# Fitting a nanobody to a Rhizobium DUF6894 protein

The surface this nanobody covers on a DUF6894 domain-containing protein from Rhizobium is a hydrophobic patch between helix and strands, bordered by acidic side chains and polar loops.

Target sequence: MLYYFNLCSDDWIDIDQQGVDLPTLEDARREADRAAREMVAELVLENRRIDGLRFEIADQDGNRLETVRFRDVIRFE

Starting nanobody: QLQLVESGGGLVQAGGSMRLSCAASRNIISYRVGWHRQAPGKQRELVAKILLWRTDYADSVKGRFTISRDNTKNTVYLQMNSLKVEDTAVYYCAALDIVSREEYWGQGTQVTVSS

This is the structural model for those sequences.
């Protein structure tokens, strides 16, 4: 199934116009989580804010299926 | 400051292939990187762009050009196949910081397609 990974903040949205064919929503969530962790690592190194940033995973009709917030991919324990 | 250095340009016969590289001075995971081109007497136009795995192409190059990236090398590539004389231009790499919206440009590389 095609999953679209929109990158969002409070002020803007960067729409995924291509999508990625993945077997399940779980796979899509895992991919968004991995990408978010990589981006968060770089943003932290640059001393930049990450709150408000998220991936919104959508289907081809634009229905939001899942949200992966950048702040939620960090482990504090 | 992000620095971008293009390479791979040169002279090629029509119908041939060429790959451009855009090496970044740092990790580009959070940048949207694109290739633009400017032919003599023309306005600069977007050719292709990439963010993570997301790609987009100008209609004039769709099916002939492929943008890709290698995060371990901080490098974005433009594979150009079935080249035409009208593809002759200076090709520029540009990167948009997706968070700050600041834009950075390389110096450009000449691509010349001869008939």
């Amino acid at each position: 199934m095609l999953y679209y990974f929109n990158l969002c903040s409070d002020d803007w949205i960067d729409i995924d116009q291509q999508g990625v064919d993945l077997p399940t929503l779980e796979d899509a969530r895992r991919e968004a989580d991995r990408a978010a962790r990589e981006m968060v690592a770089e943003l932290v190194l640059e001393n930049r804010r990450i709150d408000g940033l998220r991936f919104e995973i959508a289907d081809q009709d634009g229905n939001r299926l899942e949200t992966v917030r950048f702040r939620d991919v960090i482990r504090f324990e | 400051q992000l620095q971008l250095v293009e390479s791979g340009g040169g002279l090629v016969q029509a119908g041939g292939s060429m790959r451009l590289s855009c090496a970044a001075s740092r990790n580009i995971i959070s940048y949207r990187v694109g290739w633009h081109r400017q032919a003599p007497g023309k306005q600069r136009e977007l050719v292709a762009k990439i963010l993570l795995w997301r790609t987009d192409y100008a209609d004039s190059v769709k099916g002939r050009f492929t943008i890709s990236r290698d995060n371990t090398k901080n490098t974005v590539y433009l594979q150009m196949n079935s080249l035409k004389v009208e593809d002759t231009a200076v090709y520029y790499c540009a990167a948009l910081d997706i968070v700050s919206r600041e834009e950075y440009w390389g110096q450009g590389t000449q691509v010349t397609v001869s008939s």

All structures and binding effects here are computed predictions, not measurements. Numbering runs sequentially along each chain, without an antibody scheme. Each variant is made from, and compared with, the working design, the best so far.

## I98Y and V99Y

Would I regret ordering I98Y with V99Y? Probably; predicted binding gets worse.

In CDR3, Ile98 rests against target Leu7 and Met39, and Val99 against target Leu43 and Arg48. The tyrosines instead reach target Trp12, Leu53 and Arg49, suggesting that rings fit the original sites poorly.

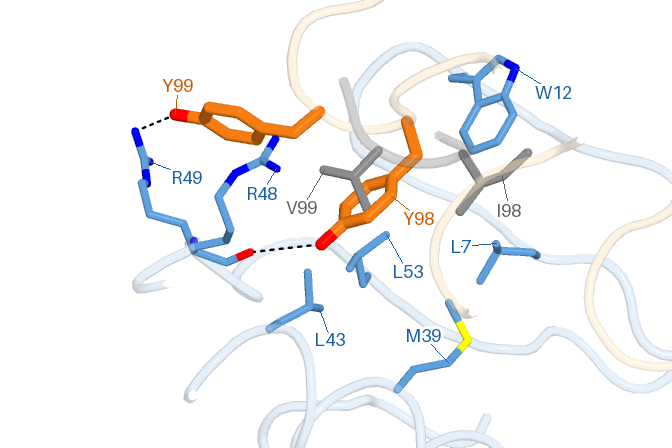
I98Y and V99Y, old side chains gray and new orange, with target residues including Leu7, Trp12 and Arg49 in blue. Throughout, dashed lines are the polar contacts of just the one model drawn; the text follows the consensus of the predictions, so the two can differ.

## L51V

Does L51V strengthen, weaken or preserve binding? It weakens it, by this prediction.

Leu51 in CDR2 only grazes target Leu7 and Asp14, and valine makes no lasting contact. Binder Arg54 also loses packing and a backbone hydrogen bond with target Asp14 while gaining a salt bridge to Asp16, so leucine may help position the loop.

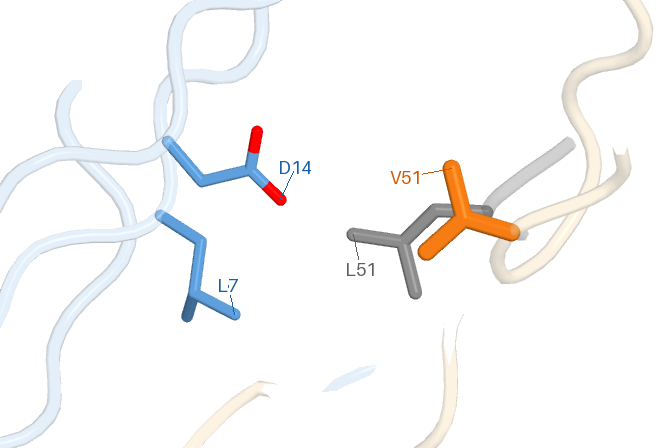
L51V beside target Leu7 and Asp14.

## R26Y and T55Q

Is R26Y with T55Q favourable or unfavourable for binding? Unfavourable, as modelled.

Tyrosine forfeits the salt bridge from CDR1's Arg26 to target Glu46. In CDR2, Gln55 keeps only the backbone hydrogen bond to target Gln18, and Arg54 loses its bond to target Phe5. Either replacement could be responsible.

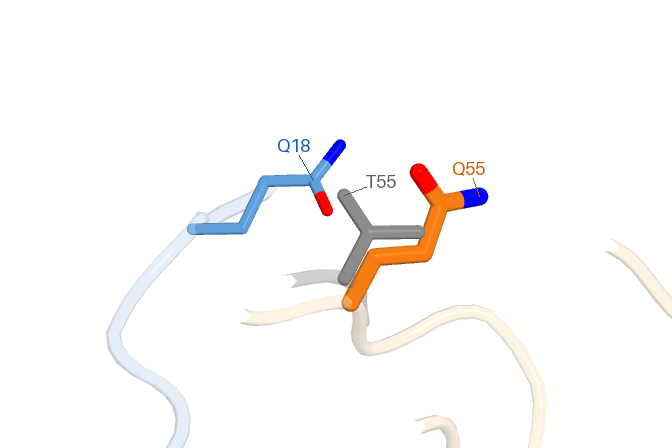
T55Q beside target Gln18.

## D56E

What does D56E do to the strength of the complex? Nothing notable is predicted, and it is not kept.

Both acids skim target Gln17, with glutamate also brushing Gln18, so this CDR2 position appears peripheral.

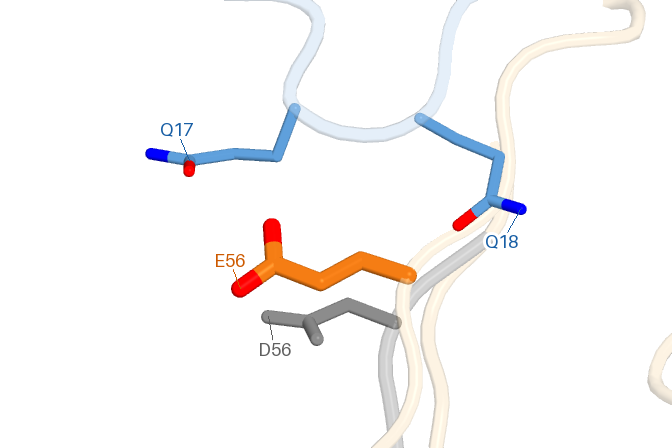
D56E near target Gln17 and Gln18.

## R54H

True or false: R54H strengthens binding? False; computed binding gets weaker.

Arg54 in CDR2 hydrogen-bonds to the backbone of target Phe5, Asp14 and Ile15 and pairs with Asp14's charge. Histidine bonds to target Asp16 instead. Shorter and mostly neutral, it probably cannot reproduce that network.

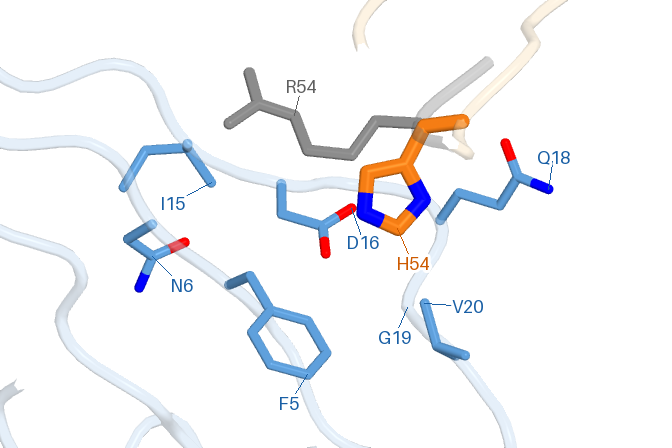
R54H among target Phe5, Ile15, Asp16 and Val20.

## W53L and R54L

Would W53L with R54L be a regrettable order? Probably; modelled binding declines.

Binder Trp53 lies against target Phe5, Val20 and Ala35, whereas leucine merely brushes Glu31. Binder Leu54 touches target Phe5, but its side chain cannot make arginine's polar bonds. Both losses plausibly matter.

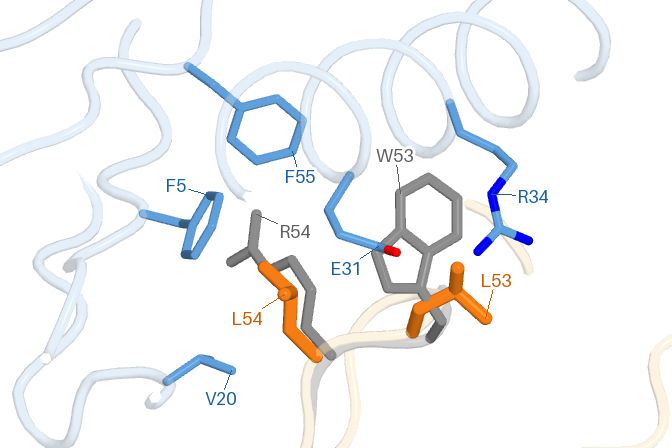
W53L and R54L near target Phe5, Val20 and Glu31, with the old binder laid onto the new pose.

## R101Q

What is your best estimate for R101Q: stronger, weaker or preserved binding? Preserved, by this prediction, so the working design stands.

Arg101 in CDR3 has only glancing contact with target Trp12 and Asp14. Glutamine settles against that tryptophan without evident benefit.

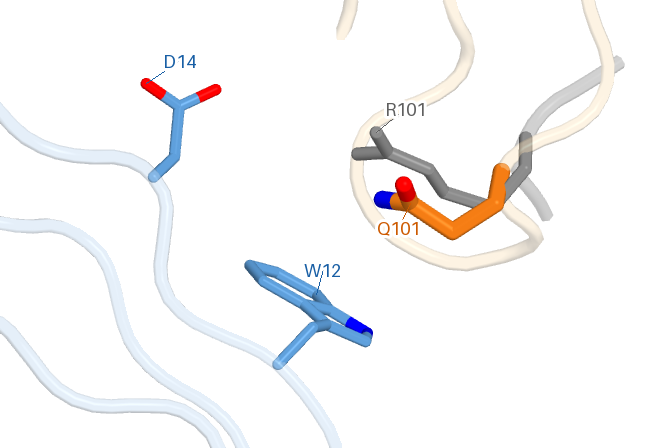
R101Q beside target Trp12 and Asp14.

## W53F, R54D and I98V

Are W53F, R54D and I98V together favourable or unfavourable? Strongly unfavourable for predicted binding.

The variant cannot be reliably placed on the target. An aspartate facing target Asp14 and Asp16 may be repelled, but two hydrophobic side chains also shrink, leaving the cause unresolved.

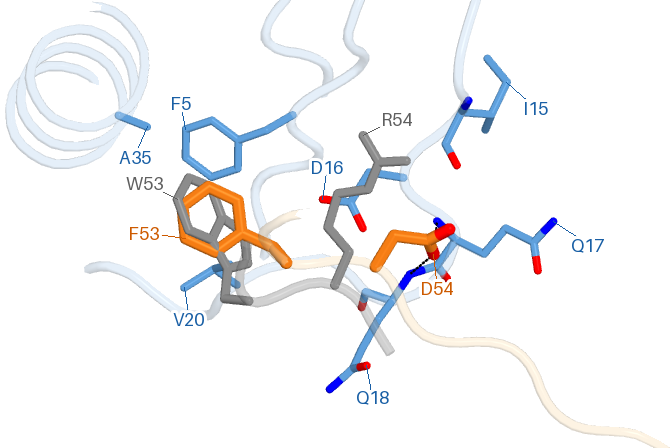
W53F and R54D with target Phe5, Asp16 and Ala35.

## R54N, D97S and S100G

What do R54N, D97S and S100G do to the complex? They are predicted to weaken it greatly.

No dependable binding arrangement emerges. The replacements remove the charges that pair with target Asp14 and Arg48, and glycine may loosen CDR3.

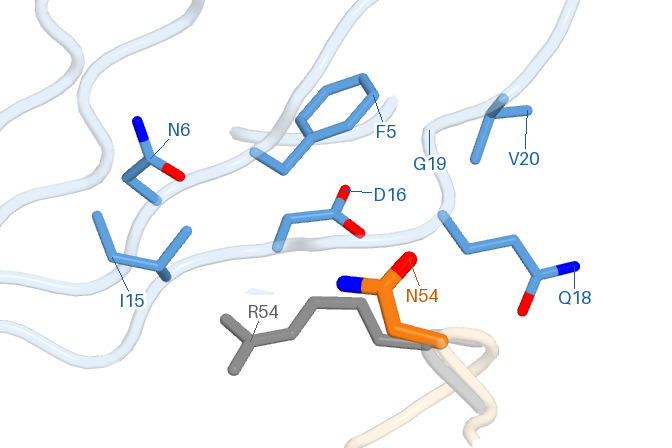
R54N near target Phe5, Ile15 and Asp16, with the variant laid onto the earlier design's pose.

## L51N

True or false: L51N strengthens binding? False; expected binding is far weaker.

The binder's placement becomes uncertain, which Leu51's faint target contacts do not explain. Since valine also does worse, leucine's size and hydrophobicity may support the shape of CDR2.

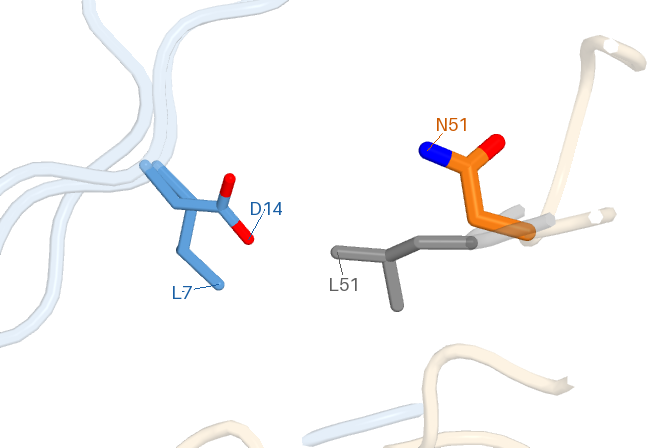
L51N with target Leu7 and Asp14.

## S30T, T55I and D56S

Would I regret ordering S30T, T55I and D56S? No, predicted binding improves, and this becomes the working design.

In CDR1, Ser30 only grazes target Met39, while threonine, with its extra methyl, nestles against Met39, Glu42 and Leu43. Binder Ile55 retains the backbone bond to target Gln18, and binder Ser56 stays marginal. The new packing is a plausible cause, though not isolated.

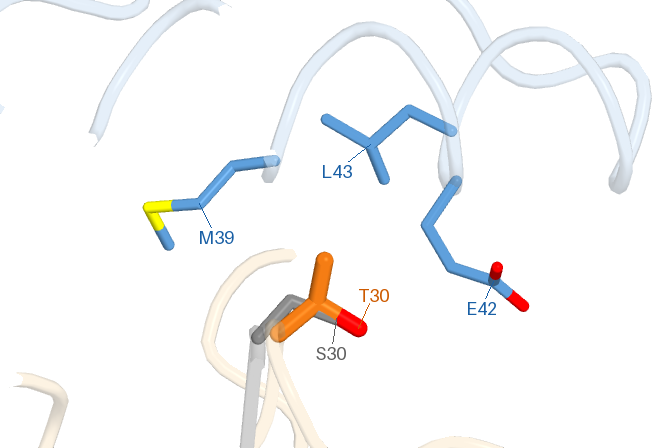
S30T beside target Met39, Glu42 and Leu43.

## R26N and S100Y

Do R26N and S100Y strengthen, weaken or preserve binding? They weaken it, by the computed estimate.

Binder Asn26 trades the salt bridge with target Glu46 for a hydrogen bond. In CDR3, Tyr100 leans on target Arg48 while Val99 loses that contact, perhaps displaced by the ring.

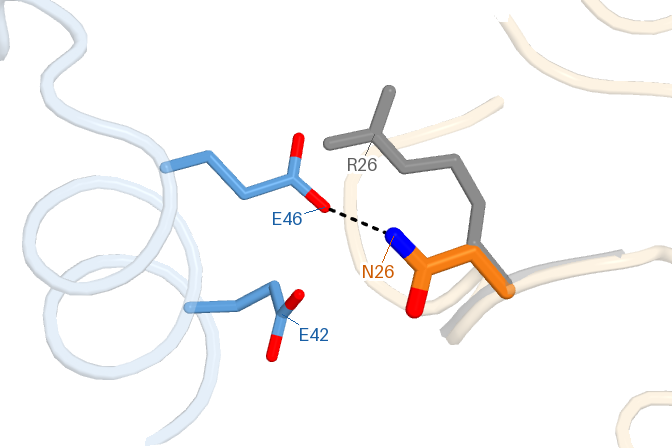
R26N near target Glu42 and Glu46.

## V99W

Is V99W favourable or unfavourable for binding? Highly unfavourable, in the prediction.

Tryptophan keeps valine's contacts with target Leu43 and Arg48 and adds Trp12, Leu53 and Phe70, while binder Arg101 loses its packing against target Trp12. The added contacts do not explain the drop; the bulky ring may crowd CDR3.

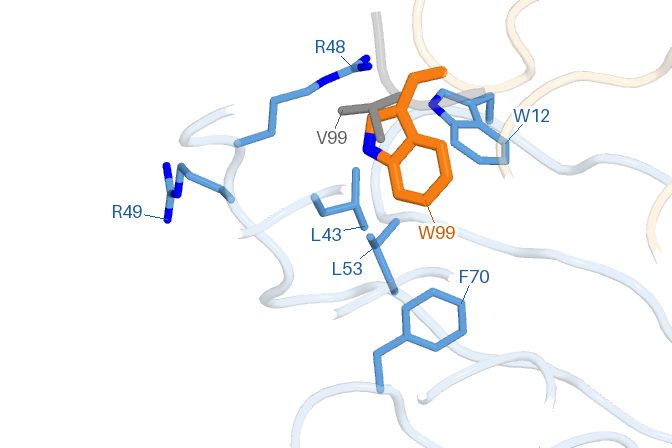
V99W among target Trp12, Leu43, Arg48, Leu53 and Phe70.

## R26L and I55V

How do R26L and I55V affect the strength of the complex? Hardly at all, as modelled, and neither is kept.

Binder Val55 preserves the backbone bond to target Gln18. The salt bridge to target Glu46 disappears and so seems dispensable, although a new hydrogen bond from binder Asn27 to target Glu42 may compensate.

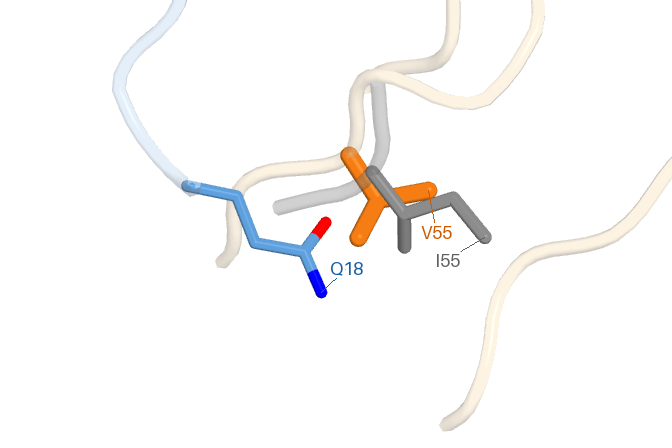
I55V beside target Gln18.

## T30R and R32H

True or false: T30R with R32H strengthens binding? False; predicted binding weakens.

In CDR1, Arg30 gains a salt bridge to target Glu46 but approaches the target's positive Arg48. Binder His32 replaces the salt bridge to target Asp14 with a hydrogen bond. Repulsion, lost charge pairing or both could be responsible.

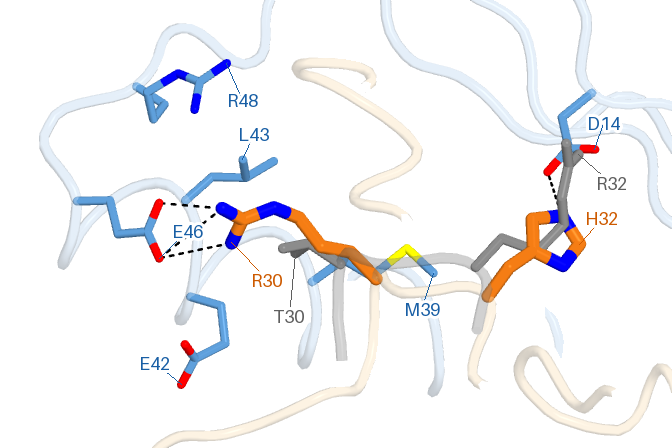
T30R and R32H with target Asp14, Glu46 and Arg48.

## I29F, T30S and R54N

Are I29F, T30S and R54N an order I'd regret? Probably; computed binding gets much worse.

Binder Phe29 still contacts the target helix, but Ser30 gives up threonine's packing. Binder Asn54 merely rests on target Asp16, without arginine's hydrogen bonds or salt bridge. That loss fits the histidine result, though its share is unknown.

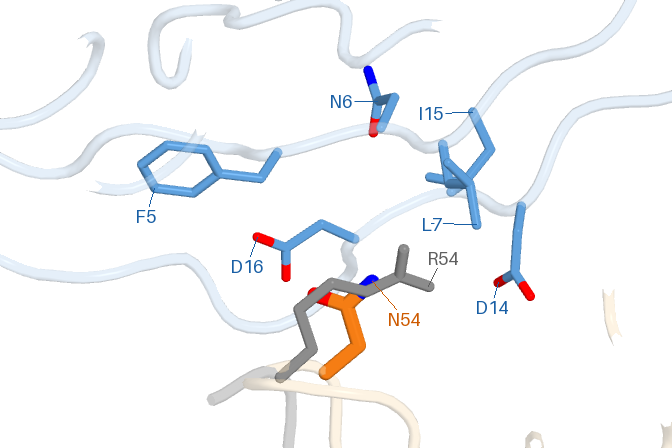
R54N among target Phe5, Asp14, Ile15 and Asp16.

## I29V and L52S

Would you estimate that I29V with L52S strengthens, weakens or preserves binding? Strengthens, by this prediction, and both join the working design.

Binder Val29 keeps target Met39 and exchanges Glu42 for Glu38. In CDR2, Ser52 surrenders leucine's packing against target Ala35, Met39 and Phe55. However, binder Leu51 now meets target Met39, and binder Trp53 reaches target Ala32 and Phe55. Smaller side chains may let their neighbours settle closer.

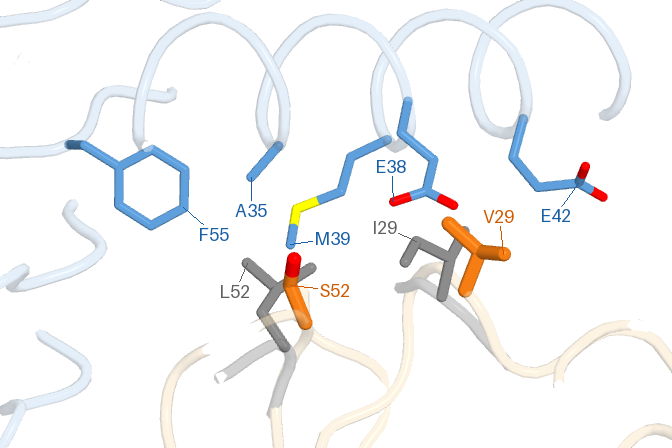
I29V and L52S with target Ala35, Glu38, Met39 and Phe55.

## R54N, S56Y and V99Q

Are R54N, S56Y and V99Q favourable or unfavourable? Very unfavourable for modelled binding.

Binder Asn54 bonds to target Asp16 in place of arginine's network, and binder Gln99 swaps valine's packing for hydrogen bonds to target Arg48 and Asp51. A backbone bond from binder Tyr56 to target Gln18 apparently cannot compensate.

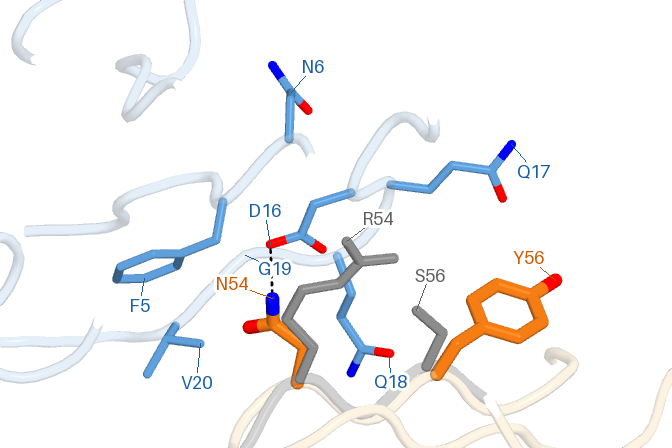
R54N and S56Y near target Phe5, Asp16 and Gln18.

## W53F

What does W53F do to the strength of the complex? It is predicted to strengthen it, and is carried forward.

Phenylalanine retains tryptophan's contacts with target Phe5, Val20, Glu31, Ala32 and Ala35, losing only Phe55. Contacts alone do not explain the gain; the smaller ring may fit with less strain.

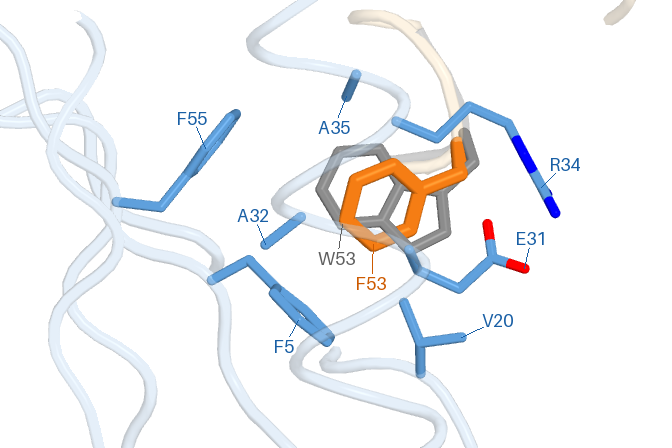
W53F among target Phe5, Val20, Ala32, Ala35 and Phe55.

## What this target wants

The best design carries I29V, S30T, L52S, W53F, T55I and D56S. It is predicted to bind far better than the start, with a confidently modelled interface.

Final sequence: QLQLVESGGGLVQAGGSMRLSCAASRNIVTYRVGWHRQAPGKQRELVAKILSFRISYADSVKGRFTISRDNTKNTVYLQMNSLKVEDTAVYYCAALDIVSREEYWGQGTQVTVSS

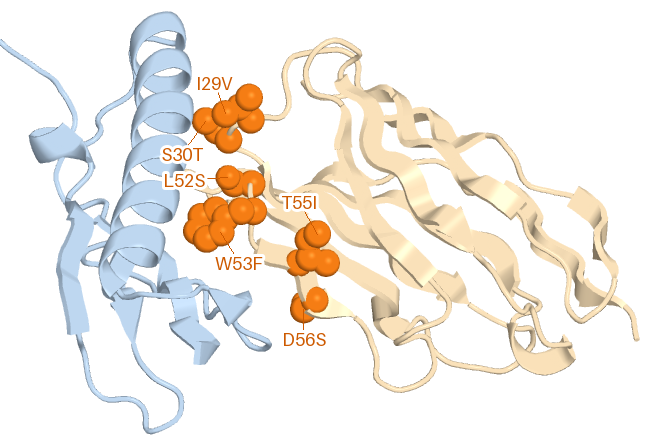
The final complex, target pale blue and binder pale orange, with side chains that differ from the start as orange spheres.

The predictions favour a CDR2 with an aromatic ring at 53, preferably phenylalanine, over target Phe5, Val20 and Ala35. Beside it they favour arginine at 54, which bonds to the target's backbone and shares target Asp14 with binder Arg32, and leucine at 51. In CDR3, Ile98 and Val99 supply compact hydrophobic contacts with target Leu7 and Leu43, while binder Asp97 pairs with target Arg48.

Along the target helix, the predictions favour modest side chains: binder Val29, Thr30 and Ser52, each introduced only in combination. Binder positions 55, 56 and 101 appear more tolerant. The changes to avoid, on these predictions, are replacing Arg54, shortening Leu51 or making it polar, and putting a bulky ring at 99, even when it touches more of the target.